# A nanobody against a Salmonella immunity protein

The target was the Immunity protein 40 domain-containing protein from Salmonella enterica.

Target sequence: MCILWSKEIDSILNIGISLESLGVKNWALNRKNALDVLHHFESLNICVLGGDVYILTDKGMEQNYDSWYFDIDKDIPKHENICFSIKKAIDYIEAYPIKDAFFSIVPLV

Starting nanobody, numbered sequentially along the chain: QVQLQESGGGLVQAGDSLRLSCAASGRTISDYVMGWFRQAPGKEREFVAASSGSTYYADSVKGRFTISRNNAKNTVYLQMNSLKPEDTAVYYCVALKNFGLIFLRRPKRYDYWGQGTQVTVSS

Predicted starting complex, target first:
């Protein structure tokens, strides 16, 4: 498998389910794993641009067309952007109403 | 690297149809979100349509425009029906690796842009 983001980031994300069957170059993470990844990215100072929501059905992983995104604010320090991006992602995932949803996470590399 | 070349633009009257084509080279489009943006004079670039596994449209064009692709020809199409003067713009073919739908409507996130083709709809 080619490196998608970086060796380190890929090794963190690949605990999820590959989205290759949908033609998507990323992984889908259950809620617990997604939150663990976000805390890990925070400790590594990795900004999160957003993600998509997926539902696992009897036909496999399916996109349900919900997503969140974070816009970088070039007028504030990099560390504050990272913190805000992680908080937005955590808030979205914690509040998401479907309990067995999966989430992809798109880092800024 | 992906190179994109649009064709099929022109001057038409309101109510007419046009079909835009976008020939891609360098890589196959099967791994990409392919789409169309447009820019009217003095306006920001506006999302029109995208294809990734499903198709997606701006509200202003739903029901009138259809995006399609032919992977064998490495080509993306935009069929534009019931054209209005408000559709007047330069239309750009765009491509982005398929990381999902998060960036679909965000012009700054598309890695590859064609040179654009002018569509002018007279009343």
């Amino acid at each position: 498998m080619c490196i998608l983001w970086s060796k380190e980031i890929d090794s963190i994300l690949n605990i999820g389910i590959s989205l290759e069957s949908l033609g998507v170059k990323n992984w889908a993470l259950n809620r617990k794993n997604a939150l663990d990844v976000l805390h890990h990215f925070e400790s590594l100072n990795i900004c999160v641009l957003g993600g998509d929501v997926y539902i696992l059905t009897d036909k496999g992983m399916e996109q349900n067309y919900d997503s969140w995104y974070f816009d970088i604010d070039k007028d504030i320090p990099k560390h504050e952007n990272i913190c805000f991006s992680i908080k937005k992602a955590i808030d979205y995932i914690e509040a998401y109403p479907i309990k067995d949803a999966f989430f992809s996470i798109v880092p800024l590399v | 690297q992906v190179q994109l070349q649009e064709s099929g633009g022109g001057l038409v009257q309101a109510g007419d149809s046009l079909r835009l084509s976008c020939a891609a080279s360098g890589r196959t489009i099967s791994d990409y979100v392919m789409g169309w943006f447009r820019q009217a004079p003095g306006k920001e670039r506006e999302f029109v349509a995208a294809s990734s596994g499903s198709t997606y449209y701006a509200d202003s064009v739903k029901g009138r425009f259809t995006i399609s692709r032919n992977n064998a020809k490495n080509t993306v199409y935009l069929q534009m029906n019931s054209l209005k003067p408000e559709d007047t713009a330069v239309y750009y073919c765009v491509a982005l690796k398929n990381f999902g739908l998060i960036f679909l409507r965000r012009p700054k996130r598309y890695d590859y842009w064609g040179q654009g083709t002018q569509v002018t709809v007279s009343s």

All structures and binding effects here were computed, and it would take experiments to confirm them.

## The CDR loops on the target's loops and strands

The first variant, N98D, was predicted to be very harmful. In the starting design, N98 of CDR3 lay along a target loop, with a hydrogen bond to the backbone of G23, packing against V24 and a backbone-to-backbone hydrogen bond with K25. With aspartate, no reliable binding mode emerged. The two side chains have nearly the same shape, but aspartate carries a charge and cannot donate a hydrogen bond, so the loop probably needed the neutral amide.

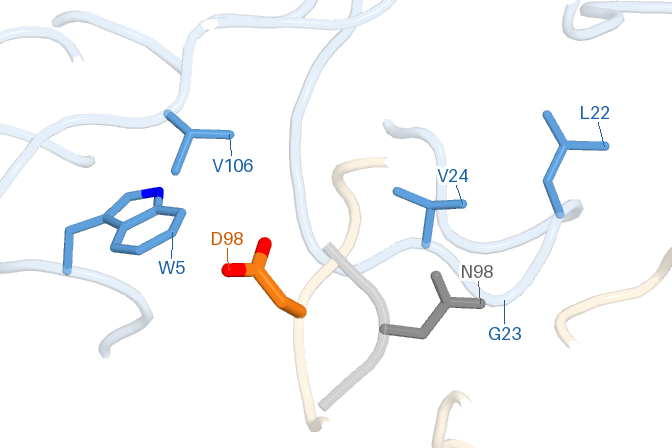
N98D laid onto the earlier design's pose near target W5, L22, G23, V24 and V106, with the old side chain in gray, the new one in orange and target residues in blue. Throughout, dashed lines are the polar contacts of just the one model drawn; the text follows the consensus of the predictions, so the two can differ.

The pair D31G/F103Y was also predicted to do great harm, and the nanobody could no longer be placed with confidence. D31, in CDR1, had rested against the target's K25, while F103, in CDR3, had covered the target's L49 and V106. Glycine removed an acid beside a lysine, and tyrosine brought a hydroxyl to a greasy patch. Either could have been responsible.

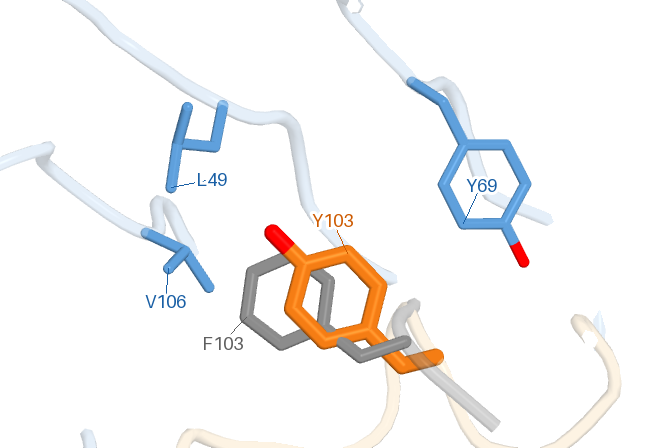
F103Y with target L49, Y69 and V106.

For F99M/I102P, the prediction was again severe harm. In CDR3, F99 had leaned on the target's L4, W5 and K25. I102 had sat over the target's G50, G51, Y69 and V106, with its backbone hydrogen-bonded to D52. The variant had no dependable pose. Proline lacks a backbone NH and restricts the chain, which could have disrupted that bonding, but the aromatic ring at 99 was lost at the same time.

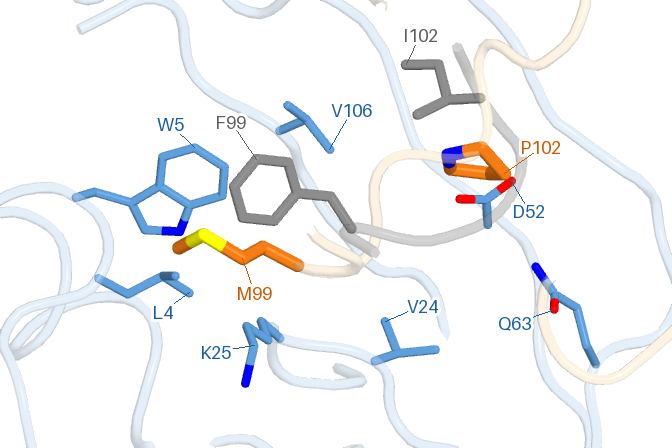
I102P and F99M laid onto the earlier design's pose, with target L4, W5, V24, K25, D52, Q63 and V106.

## Position 102 and the margins of the interface

I102L/D111R was predicted to be helpful, and it became the best design so far. Leucine kept the packing on the target's G50, G51 and V106 and the backbone bond to D52, and it now rested against D52 in place of Y69. Glycines leave a strand's backbone exposed, and leucine, which branches farther out than isoleucine, may have settled onto that surface more easily. Position 111, also in CDR3, had no lasting contact with the target as either residue. Its charge reversal could still have acted indirectly, so the credit could not be divided.

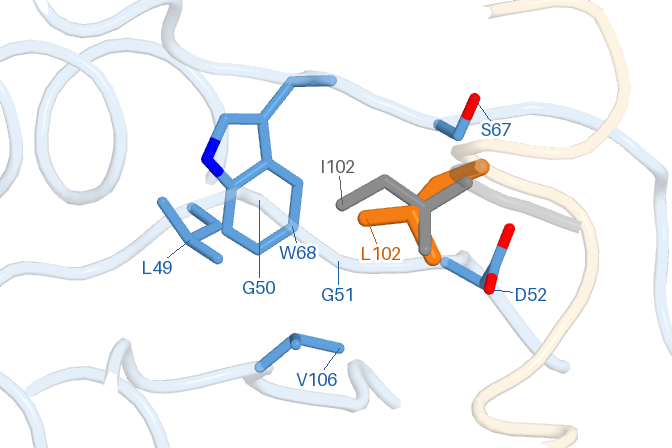
I102L with target L49, G50, G51, D52, S67, W68 and V106.

Next, S30D in CDR1 was predicted to be harmless, though no improvement. Neither serine nor aspartate engaged the target consistently. Elsewhere, a salt bridge between the binder's R109 and the target's D71 disappeared at no apparent cost, which suggested that it contributed little. The mutation was not kept.

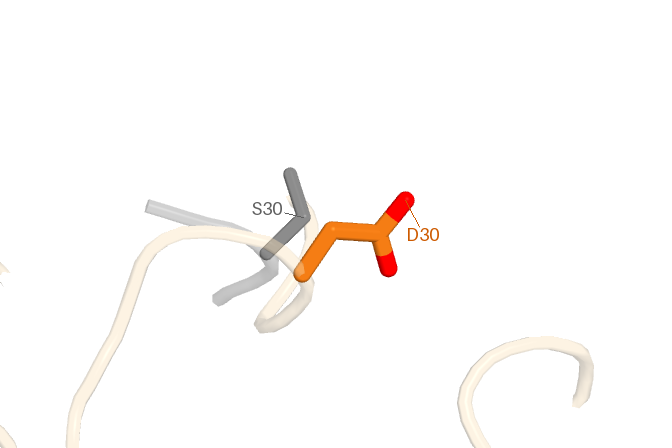
S30D, with no target residue close enough to be drawn.

Harm was the prediction for F99Y/L102W. In the best design so far, F99 touched the target's W5, K25 and V106, and tyrosine exchanged V106 for L4. Tryptophan at 102 kept the backbone bond to the target's D52 and reached L49 and Y69, but it left G50 and G51. The large ring may have been unable to lie close against the glycines, although the new hydroxyl at 99 could also have contributed.

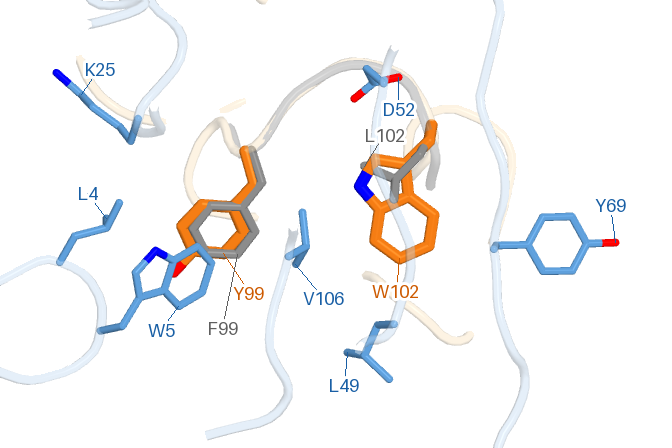
L102W and F99Y with target L4, W5, K25, L49, D52, Y69 and V106.

L96R, at the base of CDR3, was predicted to help and was carried forward alongside I102L/D111R. Neither leucine nor arginine made a persistent contact with the target, yet the interface shifted. The backbone of the binder's F99 gained a hydrogen bond to the target's N26, and the binder's F103 came to rest on Y69. Meanwhile, the binder's Y56, F99 and L102 lost their packing on the target's Y65, K25 and D52, respectively. The arginine may have changed how the loop was presented, but the contacts gave no direct explanation.

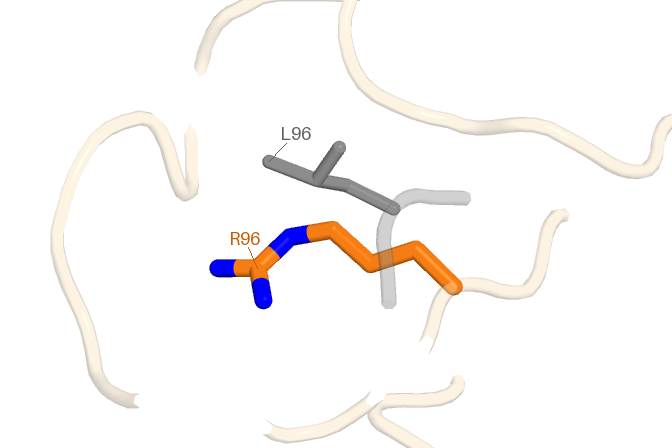
L96R, which has no target residue near enough to be shown.

## The middle of CDR3

G100R was predicted to be highly harmful. The binder's G100 had only grazed the target's V24, D52 and Y54, and with arginine there the complex had no well-defined arrangement. A nearby aspartate might seem to invite a positive charge. However, a glycine with little contact can still be essential, because it fits where there is no room for a side chain or lets the backbone turn sharply. Either role could have applied here.

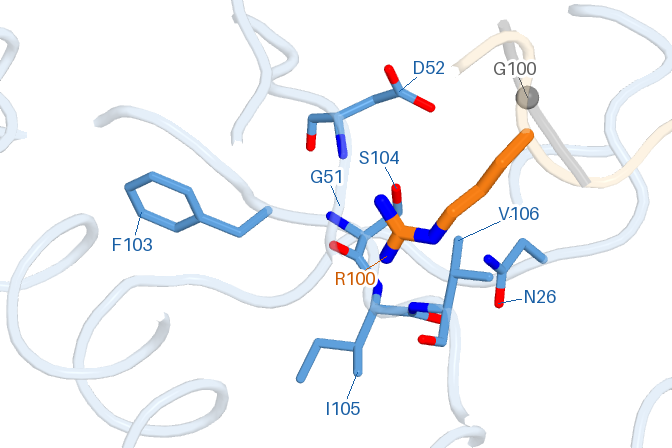
G100R laid onto the earlier design's pose, with the target's N26, G51, D52, F103, S104, I105 and V106.

Though both of its mutations were conservative, D31E/L102M was predicted to be very harmful. D31 had packed against the target's K25 and formed a salt bridge with it, whereas glutamate in this variant held no stable contact. Methionine kept leucine's contacts with the target's G50, G51 and V106 and the backbone bond to D52, and it added packing on D52 and Y69. The bond from the binder's F99 to the target's N26 was lost, however. Broader contact at 102 evidently did not ensure a better interface overall.

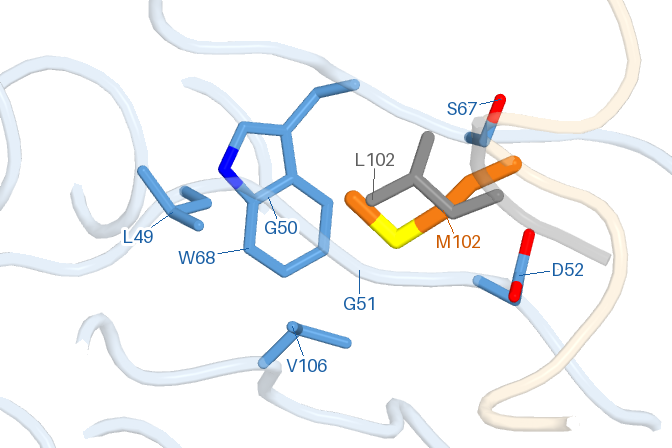
L102M with target L49, G50, G51, D52, S67, W68 and V106.

Swapping two neighboring side chains, in L102F/F103L, was predicted to be harmful. Phenylalanine at 102 retained leucine's contacts and extended to the target's L49 and Y69. Position 103 had covered both of those residues, but as leucine it touched only Y69. Once more, the backbone of the binder's F99 let go of the target's N26. The order of the two side chains appeared to matter, although their separate effects could not be told apart.

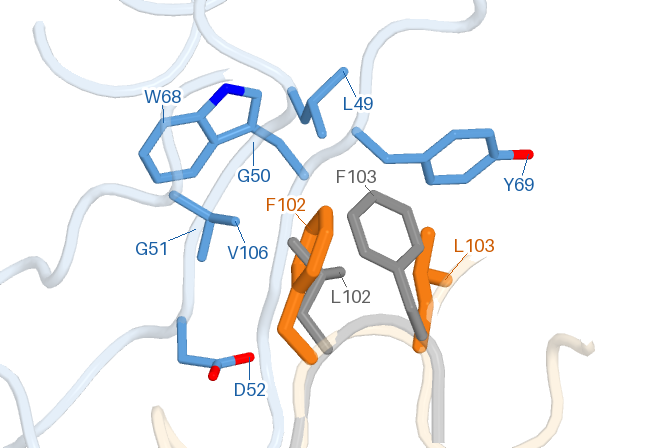
L102F and F103L with target L49, G50, G51, D52, W68, Y69 and V106.

## The K25 loop and the L49 patch

The charge reversal D31R was predicted to harm the design. Aspartate had formed a salt bridge with the target's K25. Arginine found another partner in the target's E20, but it also placed a positive charge close to K25. The new bridge apparently did not make up for turning an attraction into a repulsion.

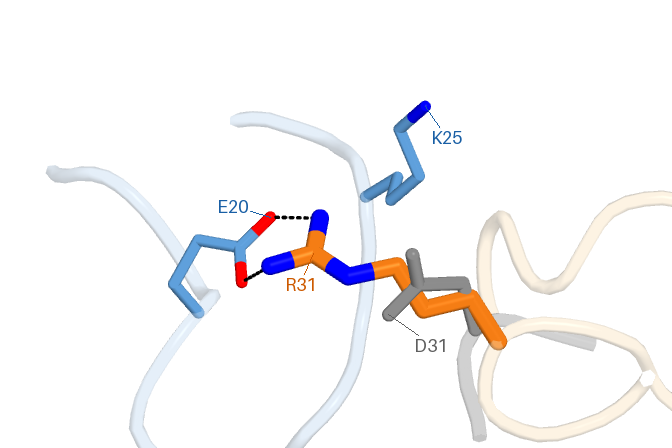
D31R with target E20 and K25.

On its own, F103I was predicted to be severely harmful. The phenylalanine had spanned the target's L49 and Y69, and with isoleucine no convincing pose was found. Both residues are hydrophobic, so the patch probably required the reach and flat face of the ring. That reading fitted the earlier leucine, which had lost L49. Tyrosine also has the ring, but it adds a hydroxyl and had been tried only together with D31G.

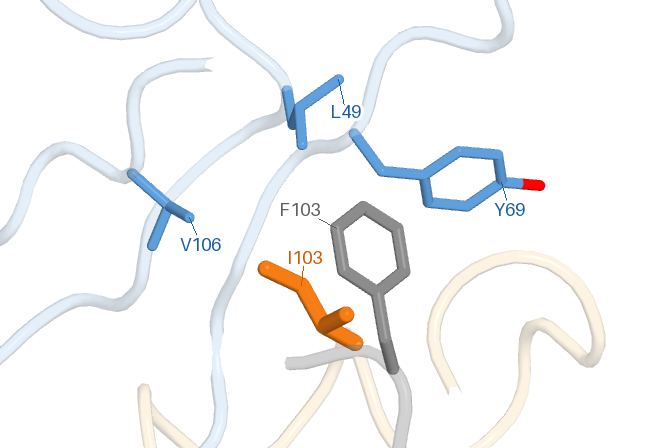
F103I with target L49, Y69 and V106.

Taken alone, D31E was predicted to be harmless, and with no gain it was set aside. Glutamate preserved both the packing and the salt bridge with the target's K25, so charge seemed to matter more than length at this position. This also pointed to methionine, alone or in combination with the glutamate, as the source of the damage in D31E/L102M.

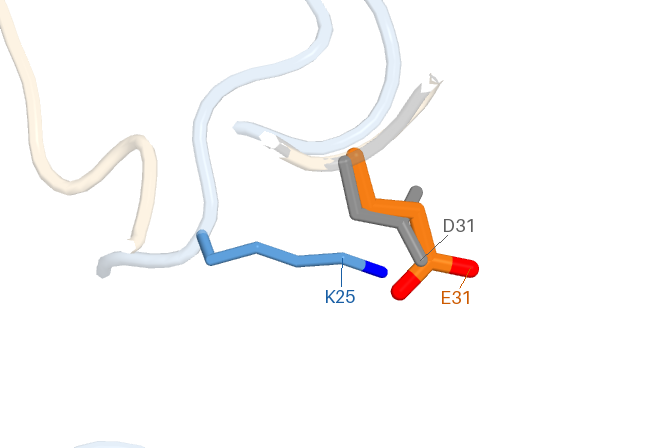
D31E with target K25.

With N98W, the predicted harm was large. Asparagine had fitted against the target's G23, V24 and K25, hydrogen-bonding to the backbone on either side of the valine, and tryptophan left the pose unresolved. Together with N98D, this suggested a site that needs a side chain both small and neutral, with an amide's ability to donate a hydrogen bond.

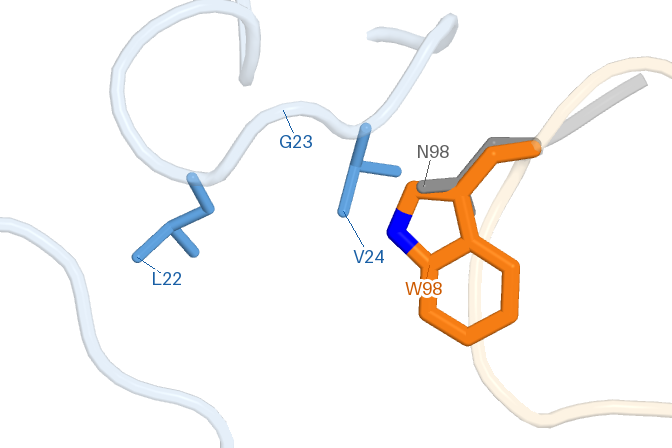
N98W with target L22, G23 and V24.

## CDR3 across the face from W5 to Y65

F99W/R109F was predicted to be helpful, and both mutations joined the best design so far. Tryptophan kept phenylalanine's contacts with the target's W5 and V106 and the backbone bond to N26, while adding packing on L4 and N26. Farther along CDR3, R109 had only brushed the target's L49, and phenylalanine now lay against it. Each mutation plausibly covered more nonpolar surface, but neither was tested alone.

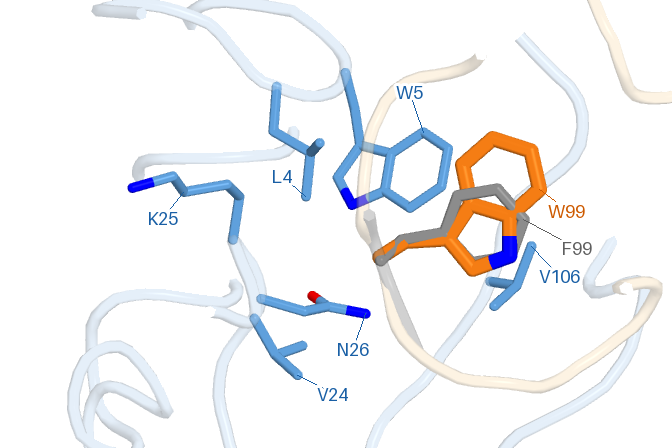
F99W with target L4, W5, V24, K25, N26 and V106.

G100D was predicted to do serious harm. Where glycine had made only glancing contact with the target's V24, D52 and Y54, aspartate yielded no trustworthy complex. Repulsion from D52 may have played a part, but the oppositely charged arginine had fared just as poorly. A need for glycine's small size or backbone freedom was the simpler explanation for both.

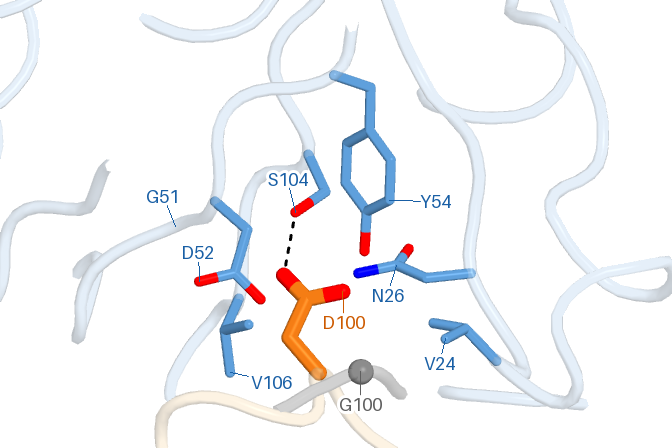
G100D with target V24, N26, G51, D52, Y54, S104 and V106.

The prediction for L102Q was strongly harmful as well. Leucine had covered the target's G50, G51 and V106 while its backbone bonded to D52, and the glutamine variant had no clear binding mode. Glutamine is similar in size, but its amide would probably have been shielded from water without good hydrogen-bond partners. Since nonpolar methionine had also done badly, leucine's shape likely mattered along with its hydrophobicity.

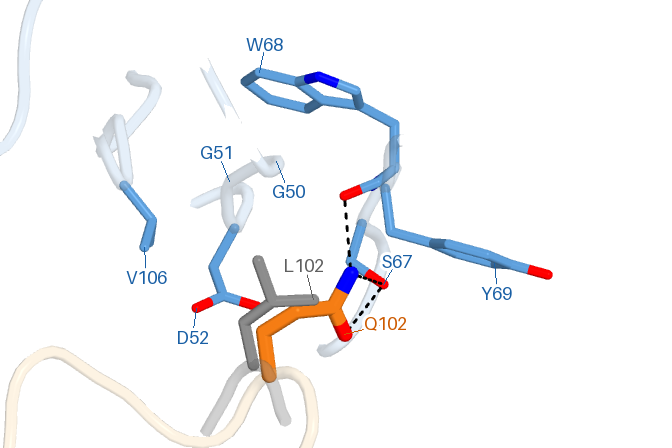
L102Q with target G50, G51, D52, S67, W68, Y69 and V106.

L101H/L102P was predicted to be very harmful. Both leucines had hydrogen-bonded to the target's D52 through their backbones, with L101 also resting on the target's Q63 and Y65. After the mutations, the nanobody's placement was uncertain. Proline at 102 had now appeared in two variants without a reliable pose, consistent with a need for that backbone NH, although the effect of histidine was not isolated.

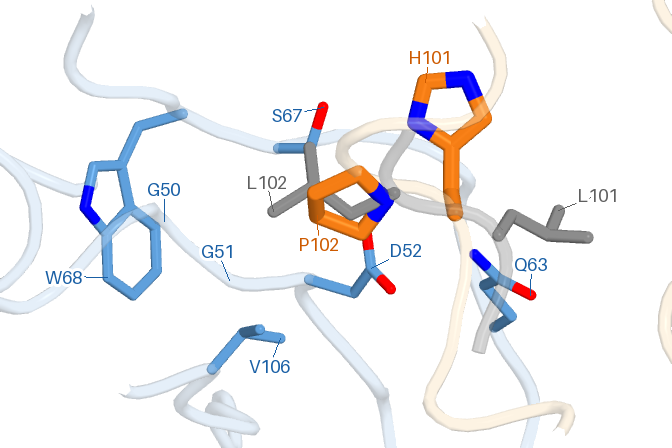
L102P and L101H with target G50, G51, D52, Q63, S67, W68 and V106.

L101Y was predicted to be harmless but no better, and it was not adopted. Tyrosine kept the backbone bond to the target's D52 and the packing on Y65, while giving up Q63. The binder's Y56, in CDR2, gained a hydrogen bond to the target's Y65. Position 101 seemed to tolerate a larger side chain, perhaps because its backbone supplied the key interaction.

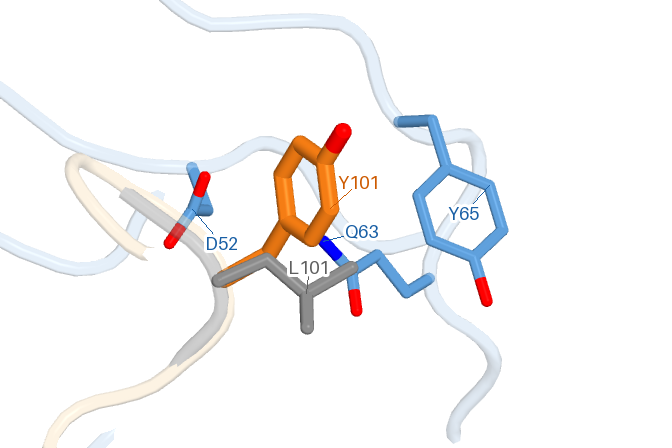
L101Y with target D52, Q63 and Y65.

## The whole interface

The best design overall carried L96R/F99W/I102L/R109F/D111R. It was predicted to be far better than the starting nanobody, and its interface was modelled with confidence.

Final sequence: QVQLQESGGGLVQAGDSLRLSCAASGRTISDYVMGWFRQAPGKEREFVAASSGSTYYADSVKGRFTISRNNAKNTVYLQMNSLKPEDTAVYYCVARKNWGLLFLRRPKFYRYWGQGTQVTVSS

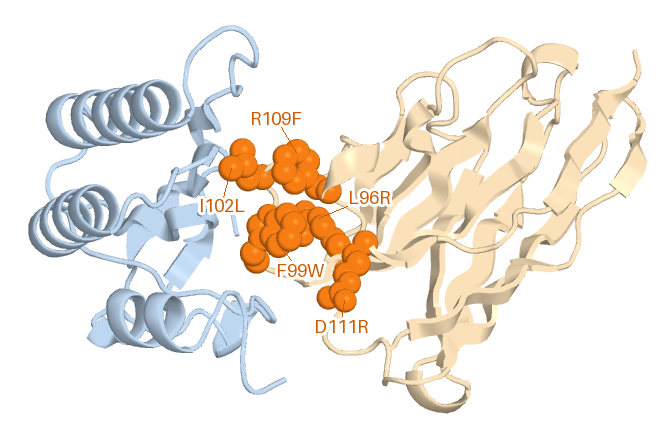
The whole final complex, with the target in pale blue, the binder in pale orange and the side chains that differ from the start as orange spheres.

The predictions favored a binder whose CDR3 combined backbone hydrogen bonds with closely fitted nonpolar side chains. Asparagine at 98 held the target's loop from G23 to K25, glycine was preferred at 100, and the backbones of 101 and 102 bonded to the target's D52. Leucine at 102 covered the target's G50, G51 and V106, and phenylalanine at 103 spanned L49 and Y69. Position 101 accepted leucine or tyrosine against the target's Y65.

Around that core, the predictions favored an acid at 31, facing the target's K25. They also favored, as a pair, tryptophan at 99 against the target's L4, W5, N26 and V106 and phenylalanine at 109 against L49. Arginine at 96 helped without steady contact, and arginine at 111 came in only with I102L. The binder's K97 bonded to the backbone of the target's I3 and L4, and its R106 formed a salt bridge with D71, though neither was varied.

The predictions argued against charge or bulk at 98, a charged side chain at 100, a positive charge at 31 and isoleucine at 103. At 102 they disfavored glutamine, and every variant that put proline, methionine or an aromatic ring there was also predicted to be worse.